Engineer: The target is cold shock-like protein CspA.

Target sequence: MDTGTVKWFNETKGFGFITPDSGGDDLFAHFSEIRSEGYKTLAENQKVSFETKRGPKGLQAANIKPL

Starting minibinder: DKLKDLIKAGDIMIGDILEEMGDKEVEKEANEKKKDLESAKNYRQLRISVRKIKKFLKKKYKKMKSSPEAKEIFQMRMDNLMGLIEEIEEEENQ

Predicted complex (target, then binder):
């Protein structure tokens, strides 16, 4: 489990990026990975927990939960 | 910066489409076209690259035999890519 902050997220288009607390590159975040009750969206500067998964072109955020 | 974010999003979304299509020759040709996307230096170059790849993939998919379920998934992933193009255009026009 890793933690970070939502850098930006476009609700209409359903994607954005998370800045990991541990450092390193920002991670791609798709709305399908959001694990929250209700609408699957993230707010700018929202604190989140997540897992890093390997995608076709590198690391992505998975199992994203608002903190 | 956001340009790097959108380049990365493009690589990922195109990768998802290629995985869905499952065609090695299309994947090889798309990966060559992705070189322009990965080297884009501004929003205009990125938009042009992503649009070219989107058009290429749509053209190749038309020639593929697939189930209605697979077509629905393909269309969903193409819609995601269109959303990326729109986001790039918004940045380009600021």
């Amino acid at each position: 489990m890793d933690t970070g902050t939502v850098k930006w997220f476009n609700e209409t288009k359903g994607f954005g990026f998370i800045t990991p607390d541990s450092g390193g590159d920002d991670l791609f975040a798709h709305f399908s990975e959001i694990r929250s009750e209700g609408y699957k969206t993230l707010a700018e500067n929202q604190k989140v927990s997540f897992e890093t998964k390997r995608g076709p072109k590198g690391l992505q955020a998975a199992n994203i939960k608002p903190l | 910066d956001k340009l790097k974010d959108l380049i990365k999003a493009g690589d990922i979304m195109i990768g998802d489409i290629l995985e869905e299509m499952g065609d090695k020759e299309v994947e090889k040709e798309a990966n060559e076209k992705k070189k322009d996307l990965e080297s884009a230096k501004n929003y205009r170059q990125l938009r042009i690259s992503v649009r070219k790849i989107k058009k290429f993939l749509k053209k190749k998919y038309k020639k593929m035999k697939s189930s209605p379920e697979a077509k629905e998934i393909f269309q969903m992933r193409m819609d995601n890519l269109m959303g990326l193009i729109e986001e790039i255009e918004e940045e380009e026009n600021q």

Analyst: Every structure and binding effect here is predicted, and none is measured.

Engineer: What does Asp5Val do in the binder's first helix?

Analyst: The mutant is predicted to bind far more weakly. Asp5 forms a salt bridge with target Lys7, hydrogen bonds to target Trp8, and rests against that ring and Phe17. Valine cannot make those polar links, which probably outweighs any relief from removing a negative charge near target Asp26. No reliable bound structure emerges, and the starting design remains the incumbent.

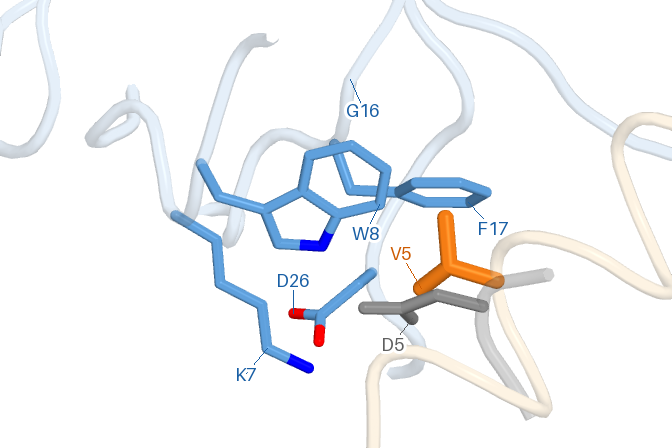
Binder Asp5Val is overlaid on the earlier pose, with the old side chain gray, the new one orange, and target Lys7, Trp8, Phe17 and Asp26 blue. Throughout, dashed lines are the polar contacts of just the one model drawn; the discussion ignores those that don't recur across predictions.

Engineer: How about Leu84Ile with Glu86Lys, in helix 4?

Analyst: Predicted binding is reduced. Binder Leu84 lies against target Phe15, and binder Glu86 against target Lys13. Isoleucine may fit the ring less well, or the new lysine may repel Lys13, but the mutant's placement is uncertain and the effects cannot be separated.

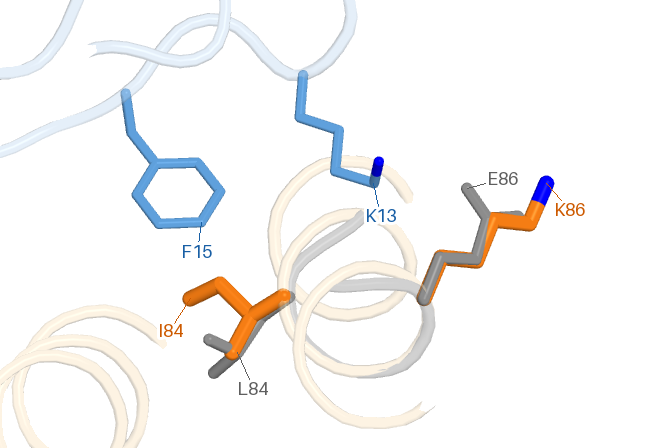
Binder Leu84Ile and Glu86Lys appear with target Lys13 and Phe15.

Engineer: And Asp5Tyr with Met13Trp, both in helix 1?

Analyst: That pair comes out far behind in the prediction, with no dependable pose. Tyrosine lacks the charge that pairs with target Lys7, while tryptophan may be too bulky where the flexible methionine meets target Phe15 and Phe28.

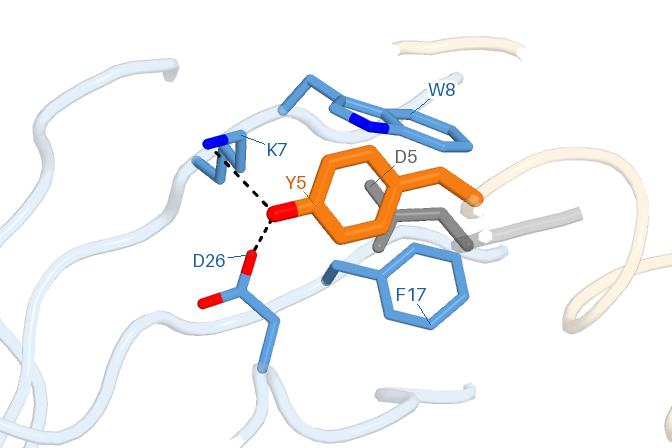
Binder Asp5Tyr is shown with target Lys7, Trp8, Phe17 and Asp26.

Engineer: What about Leu6Asp in helix 1 with Glu38Asp in helix 2?

Analyst: Together they are predicted to destabilize the complex. Leu6 covers target Trp8 and Phe15, an aromatic patch ill suited to a carboxylate. Binder Glu38 forms a salt bridge with target Lys57, which a shorter acid might not reach. Both explanations are inferences, since the new contacts are unresolved.

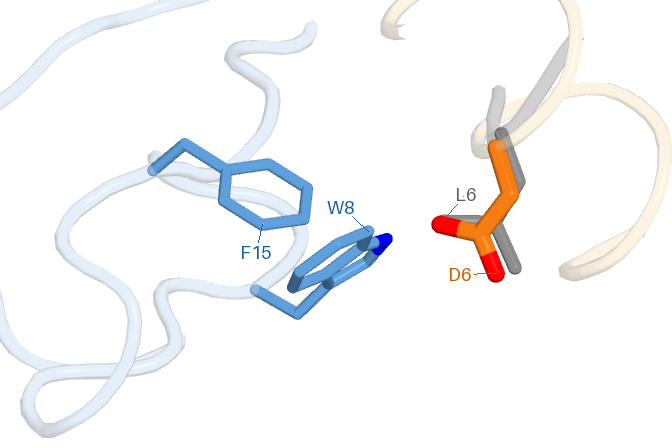
Binder Leu6Asp appears beside target Trp8 and Phe15.

Engineer: Suppose Asp5Tyr comes with Asn80Ser, in helix 4.

Analyst: Predicted binding is greatly reduced, and the binder has no clear placement. Asn80 only grazes target His30, so suspicion falls on losing the aspartate's links to target Lys7 and Trp8. That fits the other mutants at position 5, though tyrosine is not isolated here.

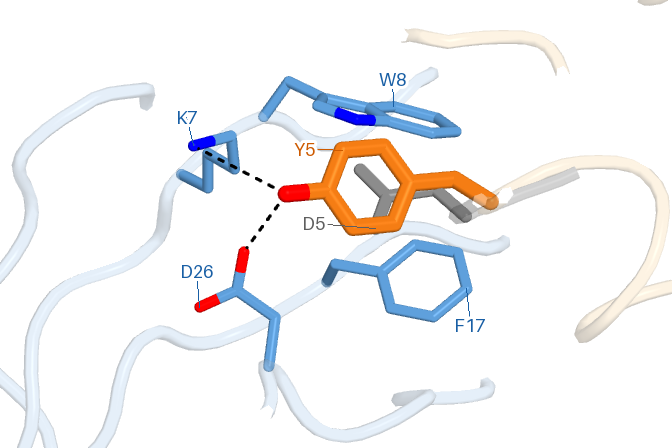
Target Lys7, Trp8, Phe17 and Asp26 are drawn around binder Asp5Tyr.

Engineer: What happens with Gly83Leu, in helix 4?

Analyst: It is predicted to bind more tightly and becomes the incumbent. Glycine hardly reaches target Lys13 and Phe15, whereas leucine settles against Lys13. A lysine's long hydrocarbon stem offers nonpolar surface, and covering it plausibly outweighs the contact lost between binder Ala9 and target Phe15.

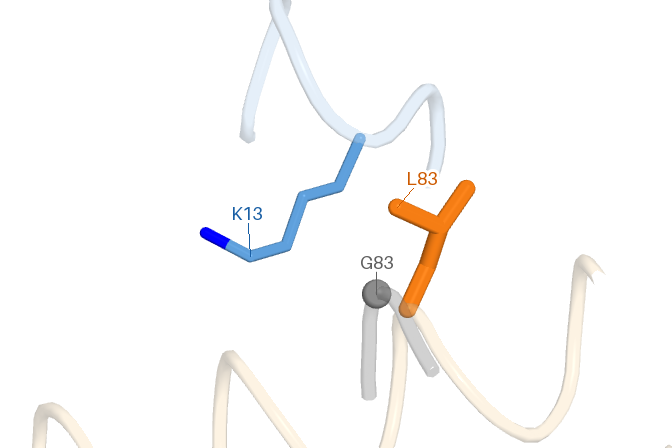
Binder Gly83Leu is shown beside target Lys13.

Engineer: On that background, how do Asp16Leu and Glu19Asp fare in helix 1?

Analyst: They are predicted to be very harmful. In the incumbent, both acids form salt bridges with target Lys57. Leucine removes one charge and aspartate shortens the other's reach, which may explain the loss, although there is no trustworthy pose to inspect.

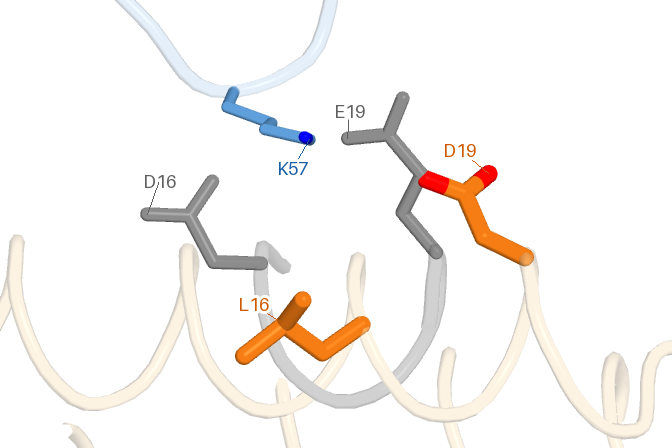
Binder Asp16Leu and Glu19Asp are overlaid on the earlier pose near target Lys57.

Engineer: What about reversing a charge in helix 1 with Lys8Glu?

Analyst: Predicted binding is essentially unchanged, so the incumbent keeps lysine. Glutamate loses the hydrogen bond to the backbone of target Asp26 but still leans on target Phe17. That hydrogen bond therefore seems dispensable.

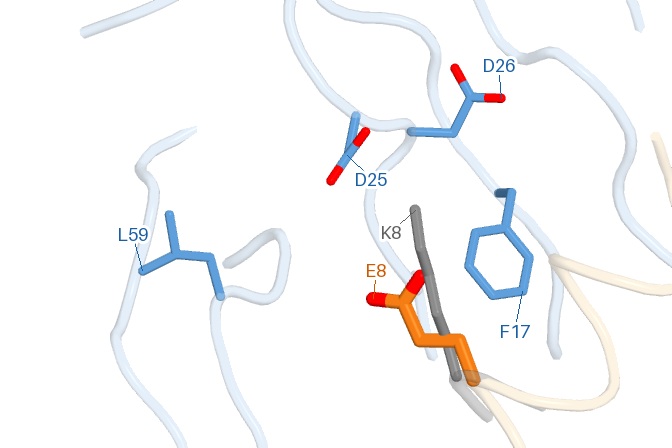
Binder Lys8Glu appears with target Phe17, Asp25, Asp26 and Leu59.

Engineer: And Asp1Ser, at the binder's amino terminus?

Analyst: This mutant comes out ahead in the prediction, and serine is carried forward. Either residue merely brushes target Lys7, so the contacts do not explain the gain.

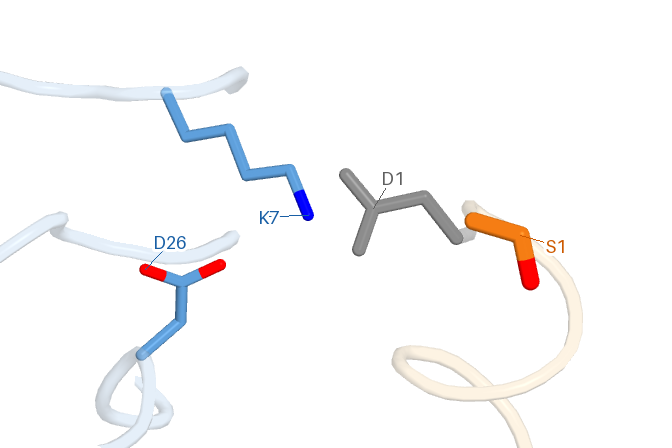
Binder Asp1Ser is shown with target Lys7 and Asp26.

Engineer: How does Ile12Leu do, in helix 1?

Analyst: It is predicted to bind more weakly. Isoleucine sits against target Phe28 and Gln60, while leucine keeps Phe28 but trades Gln60 for target Lys57. The two side chains are the same size, so the position of the branch appears to matter.

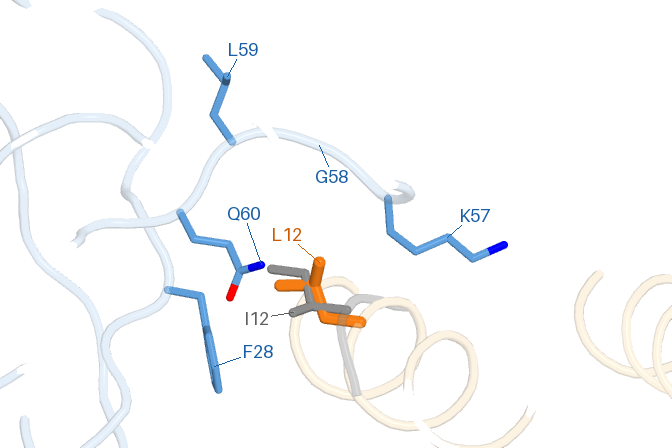
Binder Ile12Leu appears among target Phe28, Lys57, Leu59 and Gln60.

Engineer: What does Asn80Asp do?

Analyst: The replacement is predicted to be harmless, with no clear gain, and is not kept. Asparagine scarcely meets target His30, whereas aspartate rests against it and forms a hydrogen bond. The cost of stripping water from a charged group may cancel that benefit.

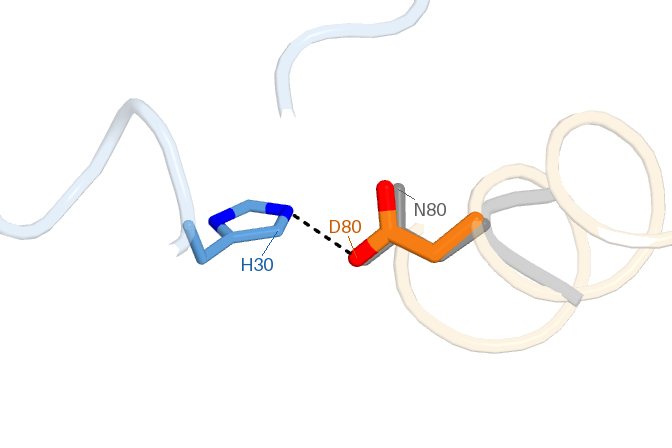
Binder Asn80Asp is drawn beside target His30.

Engineer: What about two tryptophans, Ser1Trp and Leu83Trp?

Analyst: Predicted binding is sharply reduced, leaving no credible bound arrangement. Ser1 has only a glancing contact with target Lys7, while binder Leu83 lies along target Lys13. A large indole could crowd either site, and neither replacement can be blamed alone.

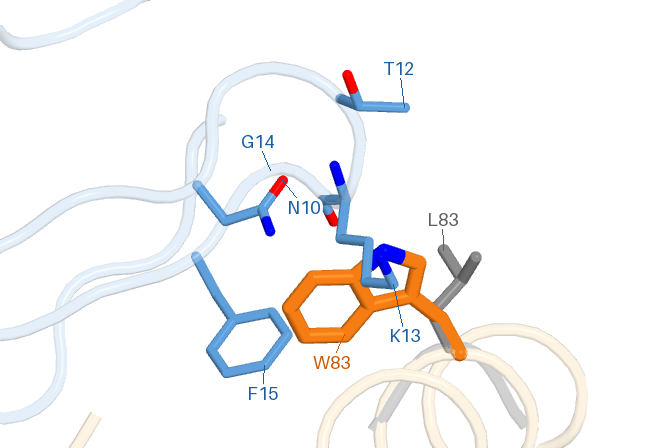
Binder Leu83Trp is overlaid on the earlier pose with target Asn10, Thr12, Lys13 and Phe15.

Engineer: Back at position 8, how does Lys8Arg fare?

Analyst: Predicted binding is improved, and arginine joins the incumbent. Like lysine, it contacts target Phe17 and hydrogen bonds to the backbone of target Asp26, so the contacts offer no clear reason. Its flat guanidinium group may simply fit better. Charge alone is an unlikely explanation, given that glutamate is tolerated.

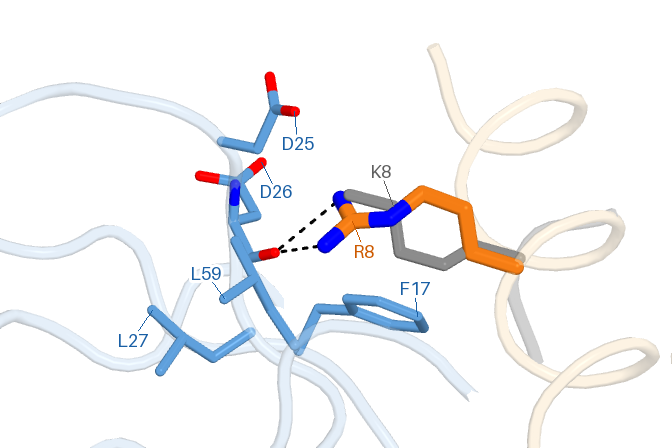
Binder Lys8Arg appears with target Phe17, Asp25, Asp26, Leu27 and Leu59.

Engineer: And Leu84Ala with Glu90Asp, in helix 4?

Analyst: The pair is predicted to destabilize the complex greatly. Alanine still reaches target Phe15 and adds Lys13, but the shorter acid at 90 loses its salt bridge to that lysine. Binder Glu87 no longer lies against either target residue, and binder Leu6 leaves target Trp8. New contacts, including binder Ile88 with Trp8, suggest a shifted interface that fails to compensate.

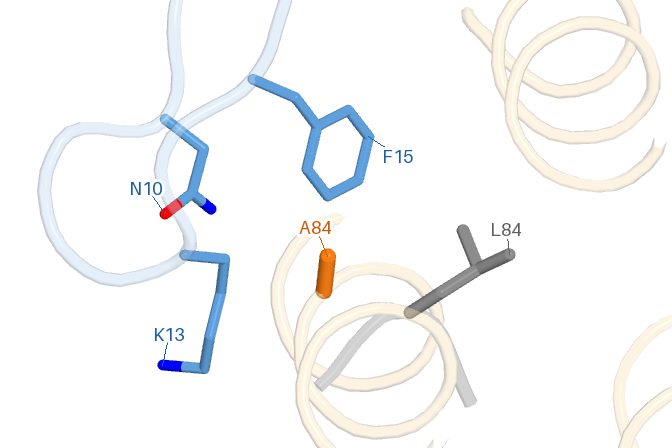
Binder Leu84Ala is shown with target Asn10, Lys13 and Phe15, with the old binder overlaid on the new pose.

Engineer: What if Leu84Ala is paired with Asn80Asp instead?

Analyst: That mutant also falls far behind in the prediction. Ala84 again meets target Lys13 and Phe15, while binder Asp80 contacts target Lys13 instead of His30. Binder Glu87 loses the same packing, and binder Glu90 loses its salt bridge despite being unchanged. Since Asn80Asp alone is neutral on an earlier incumbent, the likely cause is the missing leucine, whose bulk may position helix 4.

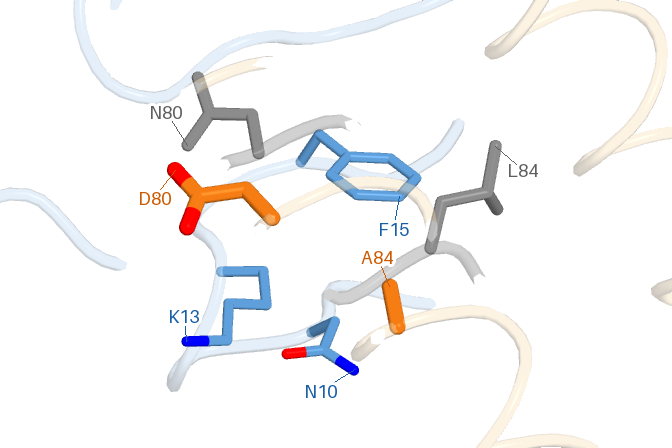
Binder Leu84Ala and Asn80Asp appear with target Asn10, Lys13 and Phe15, with the old binder overlaid on the new pose.

Engineer: How about Asn80Asp with Lys34Leu, in helix 2?

Analyst: The combination is predicted to be helpful, and both enter the incumbent. Asp80 turns a faint contact with target His30 into packing and a hydrogen bond. Binder Lys34 has no consistent partner in the previous incumbent, and leucine just skims target Lys57. Binder Asp16 and Glu19 give up their salt bridges to Lys57, the former hydrogen bonding to target Gln60 and the latter resting on target Pro56, while binder Asp11 gains contact with Lys57. Removing a positive charge near that lysine may help, but Lys34Leu is not assessed alone.

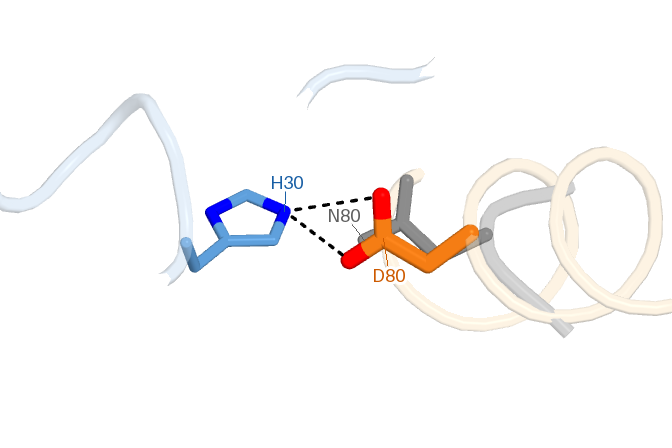
Binder Asn80Asp is shown with target His30.

Engineer: What does Asp5Val do on this incumbent?

Analyst: It is again predicted to bind far more weakly, with no convincing pose, so aspartate stays. The gains elsewhere apparently cannot replace its salt bridge to target Lys7 and hydrogen bond to target Trp8.

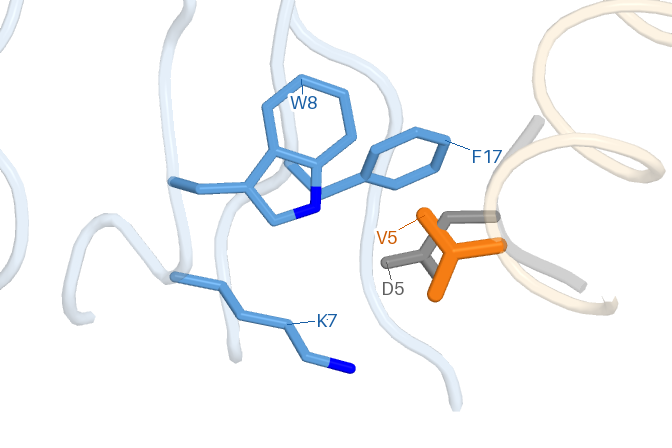
Binder Asp5Val appears with target Lys7, Trp8 and Phe17.

Engineer: Which design is best overall?

Analyst: The one carrying Asp1Ser, Lys8Arg, Lys34Leu, Asn80Asp and Gly83Leu. It is predicted to bind far more tightly than the start, with a confidently modelled interface.

Its sequence: SKLKDLIRAGDIMIGDILEEMGDKEVEKEANEKLKDLESAKNYRQLRISVRKIKKFLKKKYKKMKSSPEAKEIFQMRMDDLMLLIEEIEEEENQ

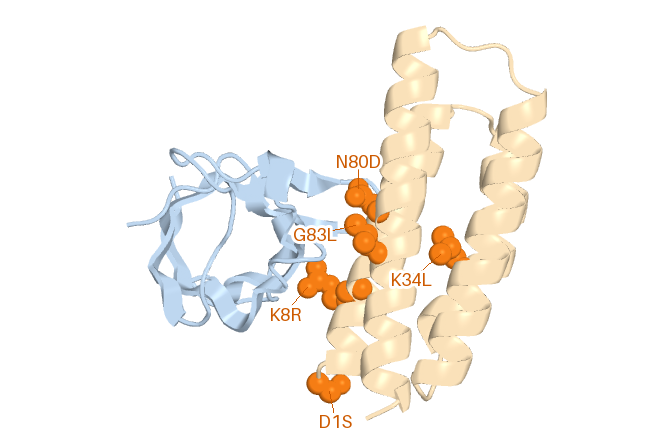
The whole final complex shows the target in pale blue and the binder in pale orange, with side chains that differ from the start as orange spheres.

Engineer: So what does this target want from a binder?

Analyst: The predictions favor nonpolar cover for the target's aromatic face of Trp8, Phe15, Phe17 and Phe28, supplied by binder Leu6, Ala9, Ile12, Met13 and Leu84. Beside that cover, they favor aspartate at 5 to engage target Lys7 and Trp8, and arginine at 8 against target Phe17 and the Asp26 backbone.

Around target Lys13, they favor leucine at 83 together with glutamates at 87 and 90. Near target Lys57, the preferred design keeps acids at 11, 16, 19 and 38. Leucine at 34 is favored in combination with aspartate at 80, which meets target His30, and serine is preferred to aspartate at 1.

The predictions argue against valine at 5, leucine at 12 and, from paired replacements, tyrosine at 5 and alanine at 84. Added tryptophans, shortened glutamates and a charge at 6 also look risky, though that evidence likewise comes only from pairs.